# Reshaping a nanobody against a rotifer SCP domain

The surface this nanobody covers is a stretch of β-strand rich in methionine and aromatic side chains, bordered by loops and by a helix that carries both acidic and basic residues. It belongs to an SCP domain-containing protein from the rotifer Adineta ricciae, and the sequence here may be just one domain of that protein.

Target: MFKQVFCVLFGMLMLSALSYGKSSKLRPSTNEDDDANLIDLKGKNEEFEKQLLRAHNDLRARHCVSPLRLDKDLSRRAQQQAQRLADSNGMSQSRPSDLGQNMFMKSVFGGRTNEKIHGDEVANEWYRGGKSYNYNRGGFSMETGSFTQLVWKNSQRIGVGIAYTADGQTEYVIAYYSPPGNFGNQYRENVLPAKC

Starting nanobody: QVQLVESGGGVVQAGGSLRLSCAASGSTLSSFTVAWYRQAPGNVRRLVAAIRQYTGKTNYEDSVRGRFTISRDNAENTVSLQMNSLKPEDTAIYYCNVFGGGGSRDDDWNSWGQGTQVTVSS

Backbone model:
């Protein structure tokens, strides 16, 4: 039942994730339906979003920069891109000109672990590229670009998308950042040492 | 810009071997997850094998496991796909691509190359 504007709920988190692509607007009634069930939540994707946001903000705090805030419009855009990656098996790797982006892919072909990726693992992989970052010189490299975007001081908002190939064997994650990081000569002022 | 170039394809008899190479200009591959894909005529491009950034852990599609080996050569800045015990169904154009790295506004890299043709005759 959908009258909602307000889209909500629990126990059906996996179904909420599935029906999200079909329309999760099932009911507007608000009686025993817990309105908290429809907060900005799309089931499993919401939990992953929270994990990834928290991991970003823990790492950003080490670098003396303000926490990011989750942005629903950015998450909708990130989810669309993650789905395009999953549907194209990684072929549609574009970046909007107005946003920063981090991407992650994990394949589990015949692997022993079929567990869903945790947001901490994704953030830490993006952060690990910073081991080779030279703070005195600054600048972009493909090895460090995920790290510099993650800790970019002037980025304020993040959106998160996660999608799976139809066979469930490959996960794709997109994070979008606004304002975008990794501007030409702004690295030294936006990528601070880990001194907090 | 980063450009990926695949090489090493060719025509080989069933049971034979080929070694493909993926090279990048303008970047160091050792810090990226690198994946090989293949596309047979009339089919979608499919993921074949990947090697994870930093850990070097590898994964393979079931039909190639035990026959194909993805490896990284840091000295040559390449990622290779050794293909043994080739079968006619391995016939395809093979492509490599990378994952990881944050995009600079000025550094746009993500484009597919022409690939390298592998043809396995019976």

Numbering runs sequentially along each chain rather than following an antibody scheme. All structures are computed, and every change in binding is a prediction of how well a variant fits the target, not a measurement.

At the outset, the binder's CDR1 lies against target Met142 and Glu143, and CDR2 meets the helix around target Glu125. CDR3 runs from the strand to the neighboring loops, while framework residues touch target Met91 and Phe109. Each step makes one or more substitutions in the reference, the best design so far.

## Tyr54→Leu/Phe99→Leu/Gly101→Ser/Arg105→Ala

Tyr54→Leu/Phe99→Leu/Gly101→Ser/Arg105→Ala is expected to weaken binding. In the reference, binder Tyr54 rests on target Arg128 and Gly129, and binder Phe99 on target Gly90, Gln93, Met105 and Tyr172. The backbone of binder Gly101 hydrogen-bonds to target Ser146, and binder Arg105 touches target Phe183.

The variant cannot be placed reliably. Losing two aromatic rings may matter, but no single substitution can be blamed, and all four are dropped.

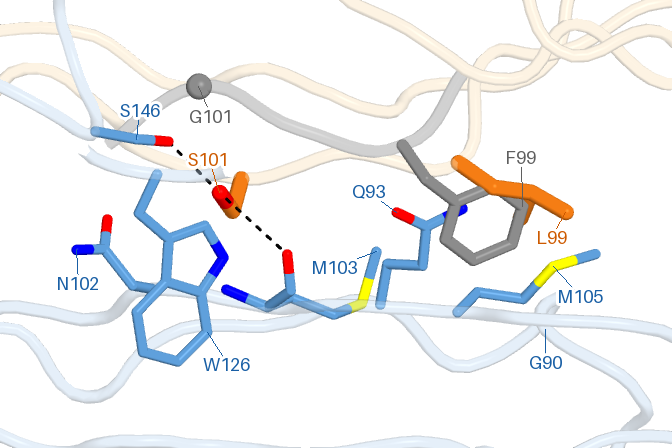
Gly101→Ser and Phe99→Leu near target Gln93, Met103, Met105 and Ser146, with old side chains gray, new ones orange and target residues blue. Each close-up shows one of several predicted models, with close polar atoms joined by dashes; the text goes by what most predictions agree on, which may be fewer bonds.

## Ser104→Asn

The Ser104→Asn change helps predicted binding. Like serine, asparagine at this CDR3 position lies against target Phe140 and hydrogen-bonds through its backbone to target Arg95. Elsewhere, binder Arg52 gains contact with target Lys106. The larger amide may fit the site better, though the unchanged local contacts do not explain the gain. Asn104 joins the reference.

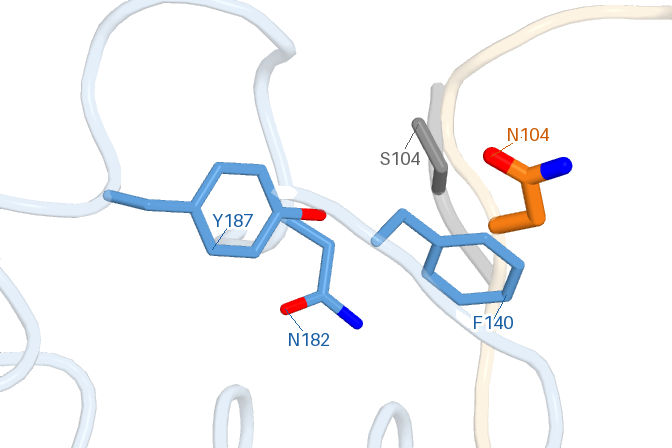
Ser104→Asn beside target Phe140, Asn182 and Tyr187.

## Arg52→Glu

With Arg52→Glu, modelled binding is weaker than that of the reference. This CDR2 arginine forms a salt bridge with target Glu125, hydrogen-bonds to the backbone of target Met105 and touches target Lys106. The variant has no dependable pose, plausibly because glutamate faces Glu125 with a like charge and cannot donate the hydrogen bond. Arginine stays.

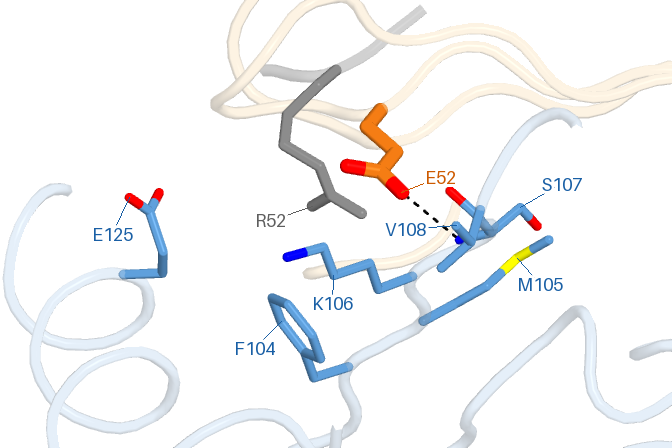
Arg52→Glu among target Met105, Lys106 and Glu125.

## Tyr54→Phe/Arg105→Gly

Tyr54→Phe/Arg105→Gly is expected to leave binding about as it is. Phe54 in CDR2 loses tyrosine's hydrogen bond to the target Gly129 backbone, but its ring covers target Arg128 and Gly129.

Binder Arg105 hydrogen-bonds to the backbone of target Ser97 and Leu99 and lies along target Pro180 to Phe183, yet it also sits near the positive target Arg95. Glycine gives up nearly all that contact along with the repulsion, so the effects may cancel. Neither substitution is kept.

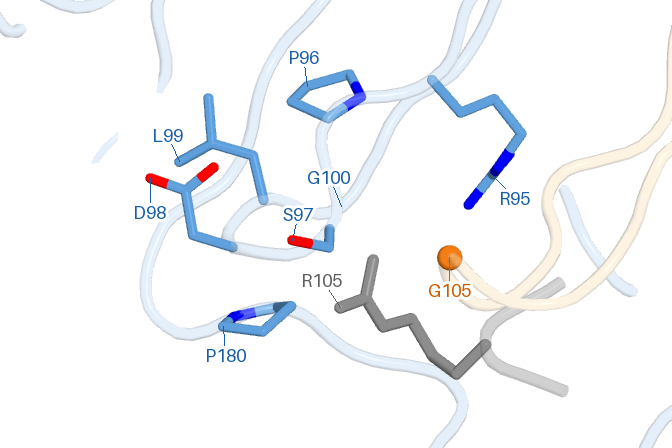
Arg105→Gly by target Arg95, Ser97, Leu99 and Pro180.

## Thr28→His/Gly103→Leu

The Thr28→His/Gly103→Leu change is neutral for predicted binding. In CDR1, His28 loses a backbone hydrogen bond to target Glu143 and only grazes that residue. In CDR3, Leu103 keeps glycine's backbone bonds to target Gln101 and Asn182 and adds packing against target Arg95 and Gln101. There appears to be room for a side chain here, but the pair brings no net gain and is set aside.

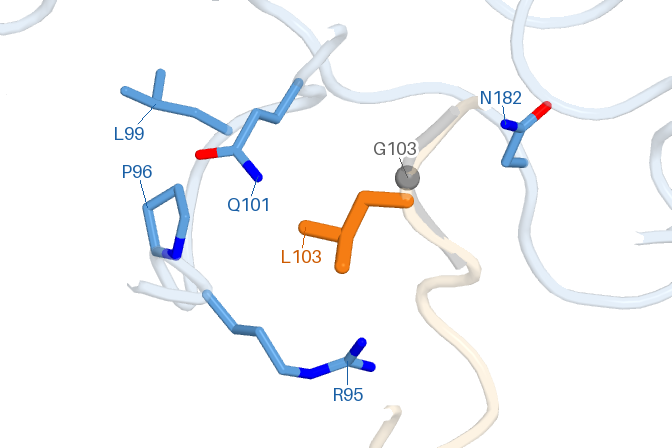
Gly103→Leu near target Arg95, Gln101 and Asn182.

## Tyr54→Asp/Asp106→Gly

Tyr54→Asp/Asp106→Gly has much weaker modelled binding than the reference, and no reliable pose. Binder Asp106 only brushes target Arg95, whereas binder Tyr54 packs against target Arg128 and bonds to the Gly129 backbone. Aspartate at 54 removes the ring and brings negative charge near target Glu125, which makes it the likelier cause, although a glycine could also loosen CDR3. Both are discarded.

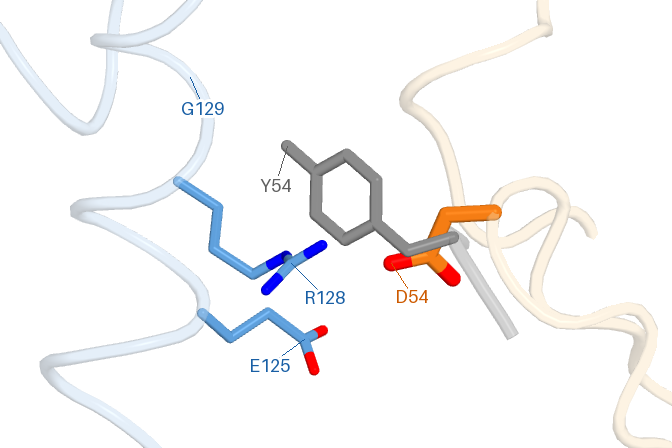
Tyr54→Asp laid onto the earlier design's pose, with target Glu125, Arg128 and Gly129.

## Ser31→Asp/Tyr54→Ile/Phe99→Leu/Arg105→Lys

Ser31→Asp/Tyr54→Ile/Phe99→Leu/Arg105→Lys is expected to weaken binding sharply. Binder Ser31 touches target Glu143, an awkward neighbor for aspartate. The binder also loses the rings that rest on target Arg128 and on target Met105 and Tyr172, while its Lys105 retains a positive charge close to target Arg95. With no trustworthy pose, these remain possible reasons only, and the reference stands.

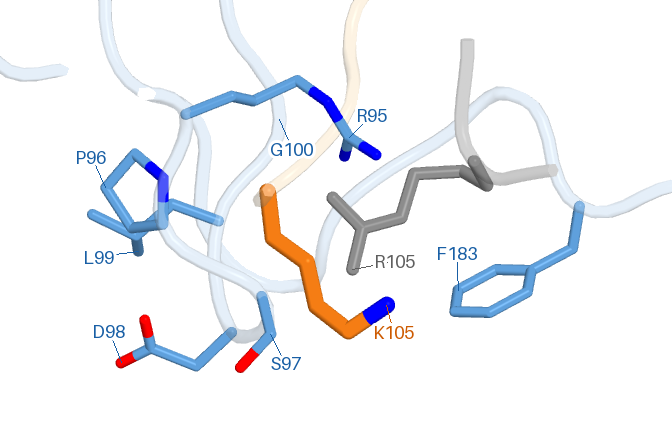
Arg105→Lys laid onto the earlier design's pose, near target Arg95, Ser97, Leu99 and Phe183.

## Arg52→Asp/Gln53→Met/Gly102→Met/Gly103→Thr

The Arg52→Asp/Gln53→Met/Gly102→Met/Gly103→Thr change badly hurts predicted binding. Binder Arg52 and Gln53 both meet target Glu125, and the substitutions leave an acid and a nonpolar side chain in their place. The two CDR3 glycines make backbone hydrogen bonds to target Ser146, Gln101 and Asn182, which added bulk might disturb. The variant's position is too uncertain to separate these effects, and nothing is carried forward.

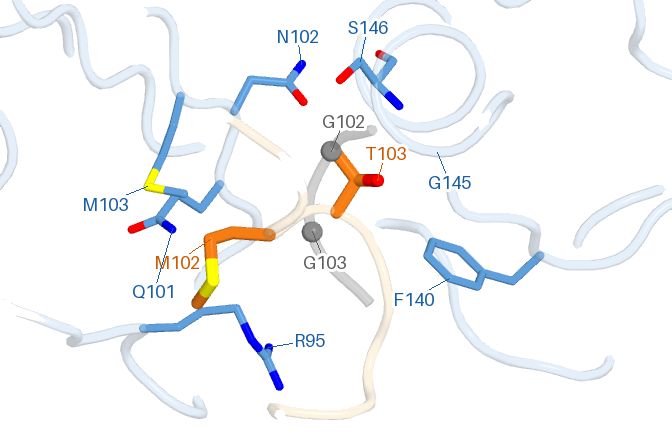
Gly102→Met and Gly103→Thr laid onto the earlier design's pose, by target Gln101, Met103, Phe140 and Ser146.

## Gln53→Arg

For Gln53→Arg, modelled binding is stronger than that of the reference. Arginine keeps glutamine's packing against target Glu125 and adds a hydrogen bond to target Ser146. A long, positive hydrogen-bond donor probably suits this pocket between target Glu125 and Glu143. Farther away, binder Arg46 gains a salt bridge with target Asp167. Arg53 enters the reference.

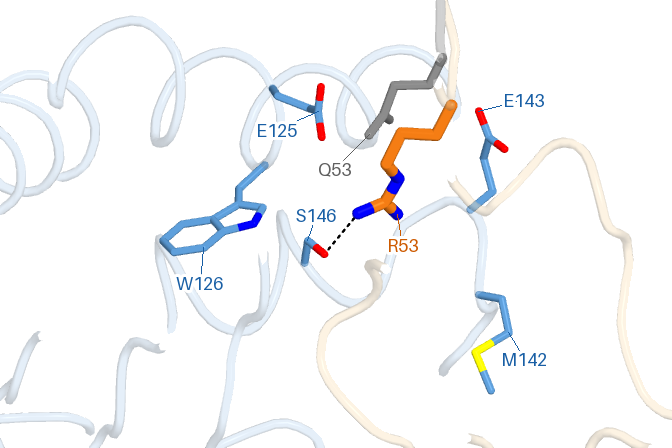
Gln53→Arg among target Glu125, Met142, Glu143 and Ser146.

## Tyr54→Phe/Gly103→Thr

Tyr54→Phe/Gly103→Thr is expected to weaken binding. Binder Tyr54 now touches target Glu125, Arg128, Gly129 and Glu143, and hydrogen-bonds to the Glu143 backbone. Phenylalanine keeps only the contacts with Glu125 and Arg128.

Binder Thr103 packs against target Arg95 and bonds to target Asn182, where glycine makes only light contact in this model. However, binder Arg53 loses its bond to target Ser146, and binder Asn104 its bond to target Arg95. Either substitution could be responsible, and neither is kept.

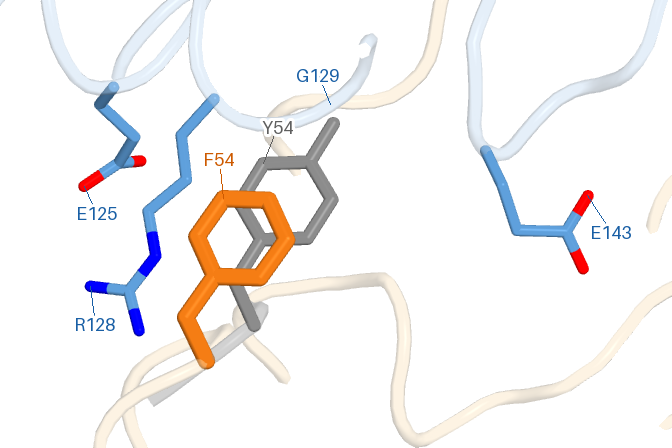
Tyr54→Phe against target Glu125, Arg128, Gly129 and Glu143.

## Tyr54→Phe/Arg105→Pro

The Tyr54→Phe/Arg105→Pro change helps predicted binding. This time binder Phe54 preserves all of tyrosine's packing, though not its hydrogen bond. Binder Pro105 gives up arginine's contacts with target Ser97, Pro180 and Phe183, but replaces a like-charge encounter with target Arg95 by a backbone hydrogen bond to it.

Proline may also stiffen CDR3 usefully, since the earlier pairing with glycine removed the same charge without a gain. Neither substitution is tested alone, and both pass into the reference.

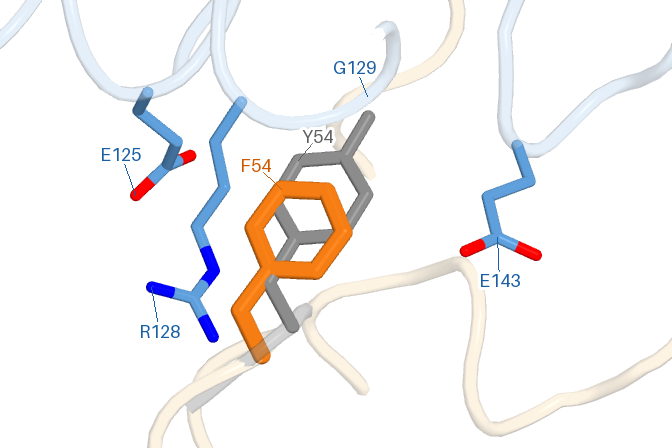
Tyr54→Phe with target Glu125, Arg128, Gly129 and Glu143 around it.

## Ala35→Phe/Asp106→Ser

With Ala35→Phe/Asp106→Ser, modelled binding falls far below that of the reference. Binder Phe35 presses on target Met105, which alanine scarcely reaches, while position 106 makes little contact either way. Meanwhile, the binder's framework loses hydrogen bonds to target Tyr172 and Asn89 and packing against target Ser107. The new ring may wedge the surfaces apart, though the CDR3 substitution could contribute. The pair is dropped.

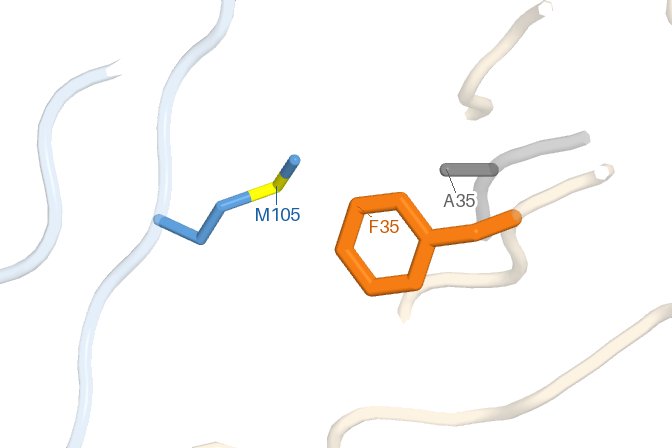
Ala35→Phe next to target Met105.

## Arg52→Gln

Arg52→Gln is expected to weaken binding greatly. Glutamine still bonds to the target Met105 backbone, but the salt bridge with target Glu125 becomes an ordinary hydrogen bond. Binder Asn59 also loses its bond to target Ser107. In this design the charge pairing seems to matter, so the reference keeps arginine.

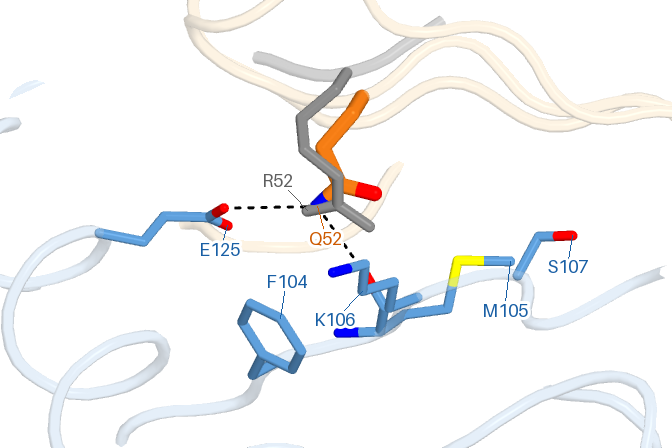
Arg52→Gln near target Met105, Ser107 and Glu125.

## Gly103→Thr

The Gly103→Thr change hurts predicted binding. Threonine keeps the backbone bond to target Asn182, but reaches the target Gln101 backbone through its side chain, replacing glycine's backbone-to-backbone bond. Binder Phe54 also slips off target Gly129. The loop may sit less well, although new hydrogen bonds elsewhere leave the explanation incomplete. Glycine remains.

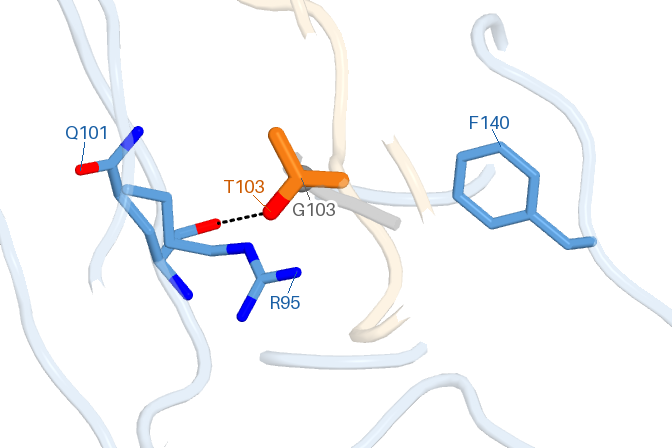
Gly103→Thr beside target Arg95, Gln101 and Phe140.

## Ser31→Ala/Arg52→Gln/Gly103→Thr/Asp107→Ser

Ser31→Ala/Arg52→Gln/Gly103→Thr/Asp107→Ser has stronger modelled binding than the reference, even though two of its substitutions fare poorly alone. Binder Ala31 keeps serine's packing on target Met142 and Glu143, and Gln52 again trades the salt bridge for a hydrogen bond.

Binder Thr103 now preserves the backbone-to-backbone bond with target Gln101 and packs against target Met103. Where Asp107 only skims target Arg95, Ser107 bonds to it through the backbone and touches target Phe140. Binder Arg53 also gains bonds to target Met142 and Ser146. The loops may have settled into a fit that accommodates glutamine and threonine. No substitution earns sole credit, and all four are carried forward.

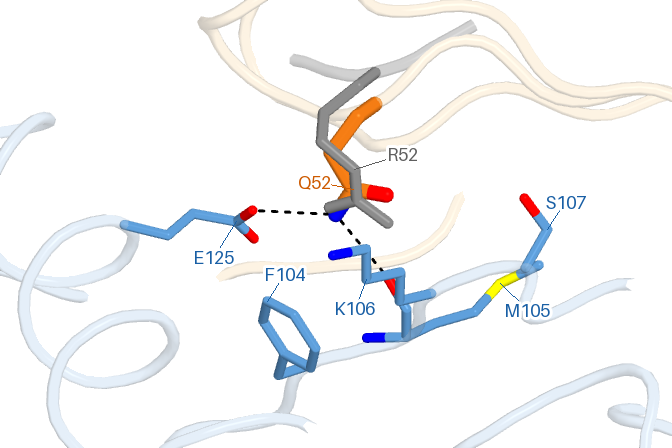
Arg52→Gln shown with target Met105, Lys106 and Glu125.

## Gly100→Ala

Gly100→Ala is expected to leave binding essentially unchanged. Both residues make only faint contact with target Met103 and Met142, so the added methyl group appears to achieve little. The binder gains a hydrogen bond to target Asn89 but loses others to target Tyr172, Ser92 and Gln93. The reference keeps glycine.

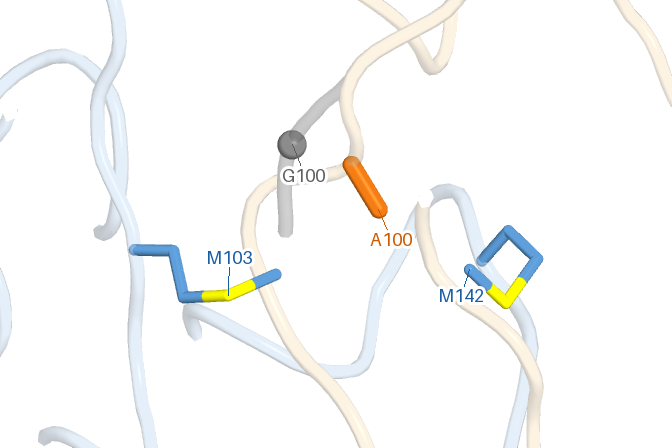
Gly100→Ala near target Met103 and Met142.

## The resulting design

The best design carries Ser31→Ala/Arg52→Gln/Gln53→Arg/Tyr54→Phe/Gly103→Thr/Ser104→Asn/Arg105→Pro/Asp107→Ser. Its predicted binding is far better than that of the starting nanobody, and its interface is modelled with confidence.

Best design: QVQLVESGGGVVQAGGSLRLSCAASGSTLSAFTVAWYRQAPGNVRRLVAAIQRFTGKTNYEDSVRGRFTISRDNAENTVSLQMNSLKPEDTAIYYCNVFGGGTNPDSDWNSWGQGTQVTVSS

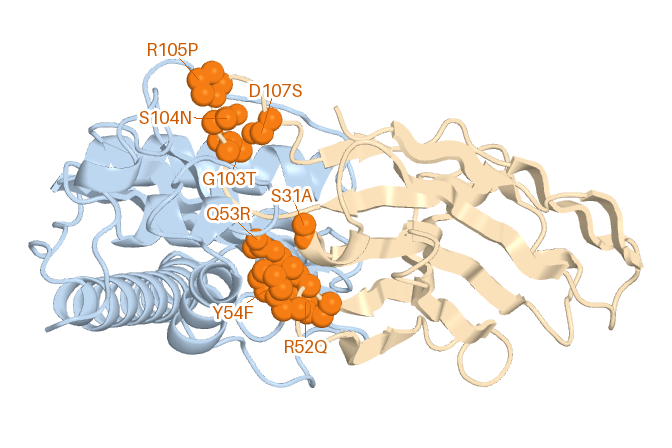
The whole final complex, with the target pale blue, the binder pale orange and side chains that differ from the start as orange spheres.

## What this target wants from a binder

The predictions favor aromatic rings at two binder positions: Phe99 over target Leu85, Met103, Phe104, Met105 and Tyr172, and tyrosine or phenylalanine at 54 against the helix. Every variant lacking either ring fares worse, although each also has other substitutions. Binder Tyr37, Leu47, Trp109 and Trp112 extend the packing across the strand and adjoining loops.

Around target Glu125, the predictions favor hydrogen-bond donors and positive charge. Arginine helps at binder position 53. At 52 it is the safer choice, with glutamine succeeding only alongside Ala31, Thr103 and Ser107. Acids are best avoided at binder positions 52 and 54, and probably at 31.

In CDR3, the favored design makes backbone hydrogen bonds to target Arg95, Gln101, Met103 and Asn182, using mostly compact, uncharged residues. Asn104 helps alone, Pro105 and Ser107 appear in favorable combinations, and Thr103 depends on its companions. Binder position 35 probably needs to stay small, because extra contact there can come with losses across the framework.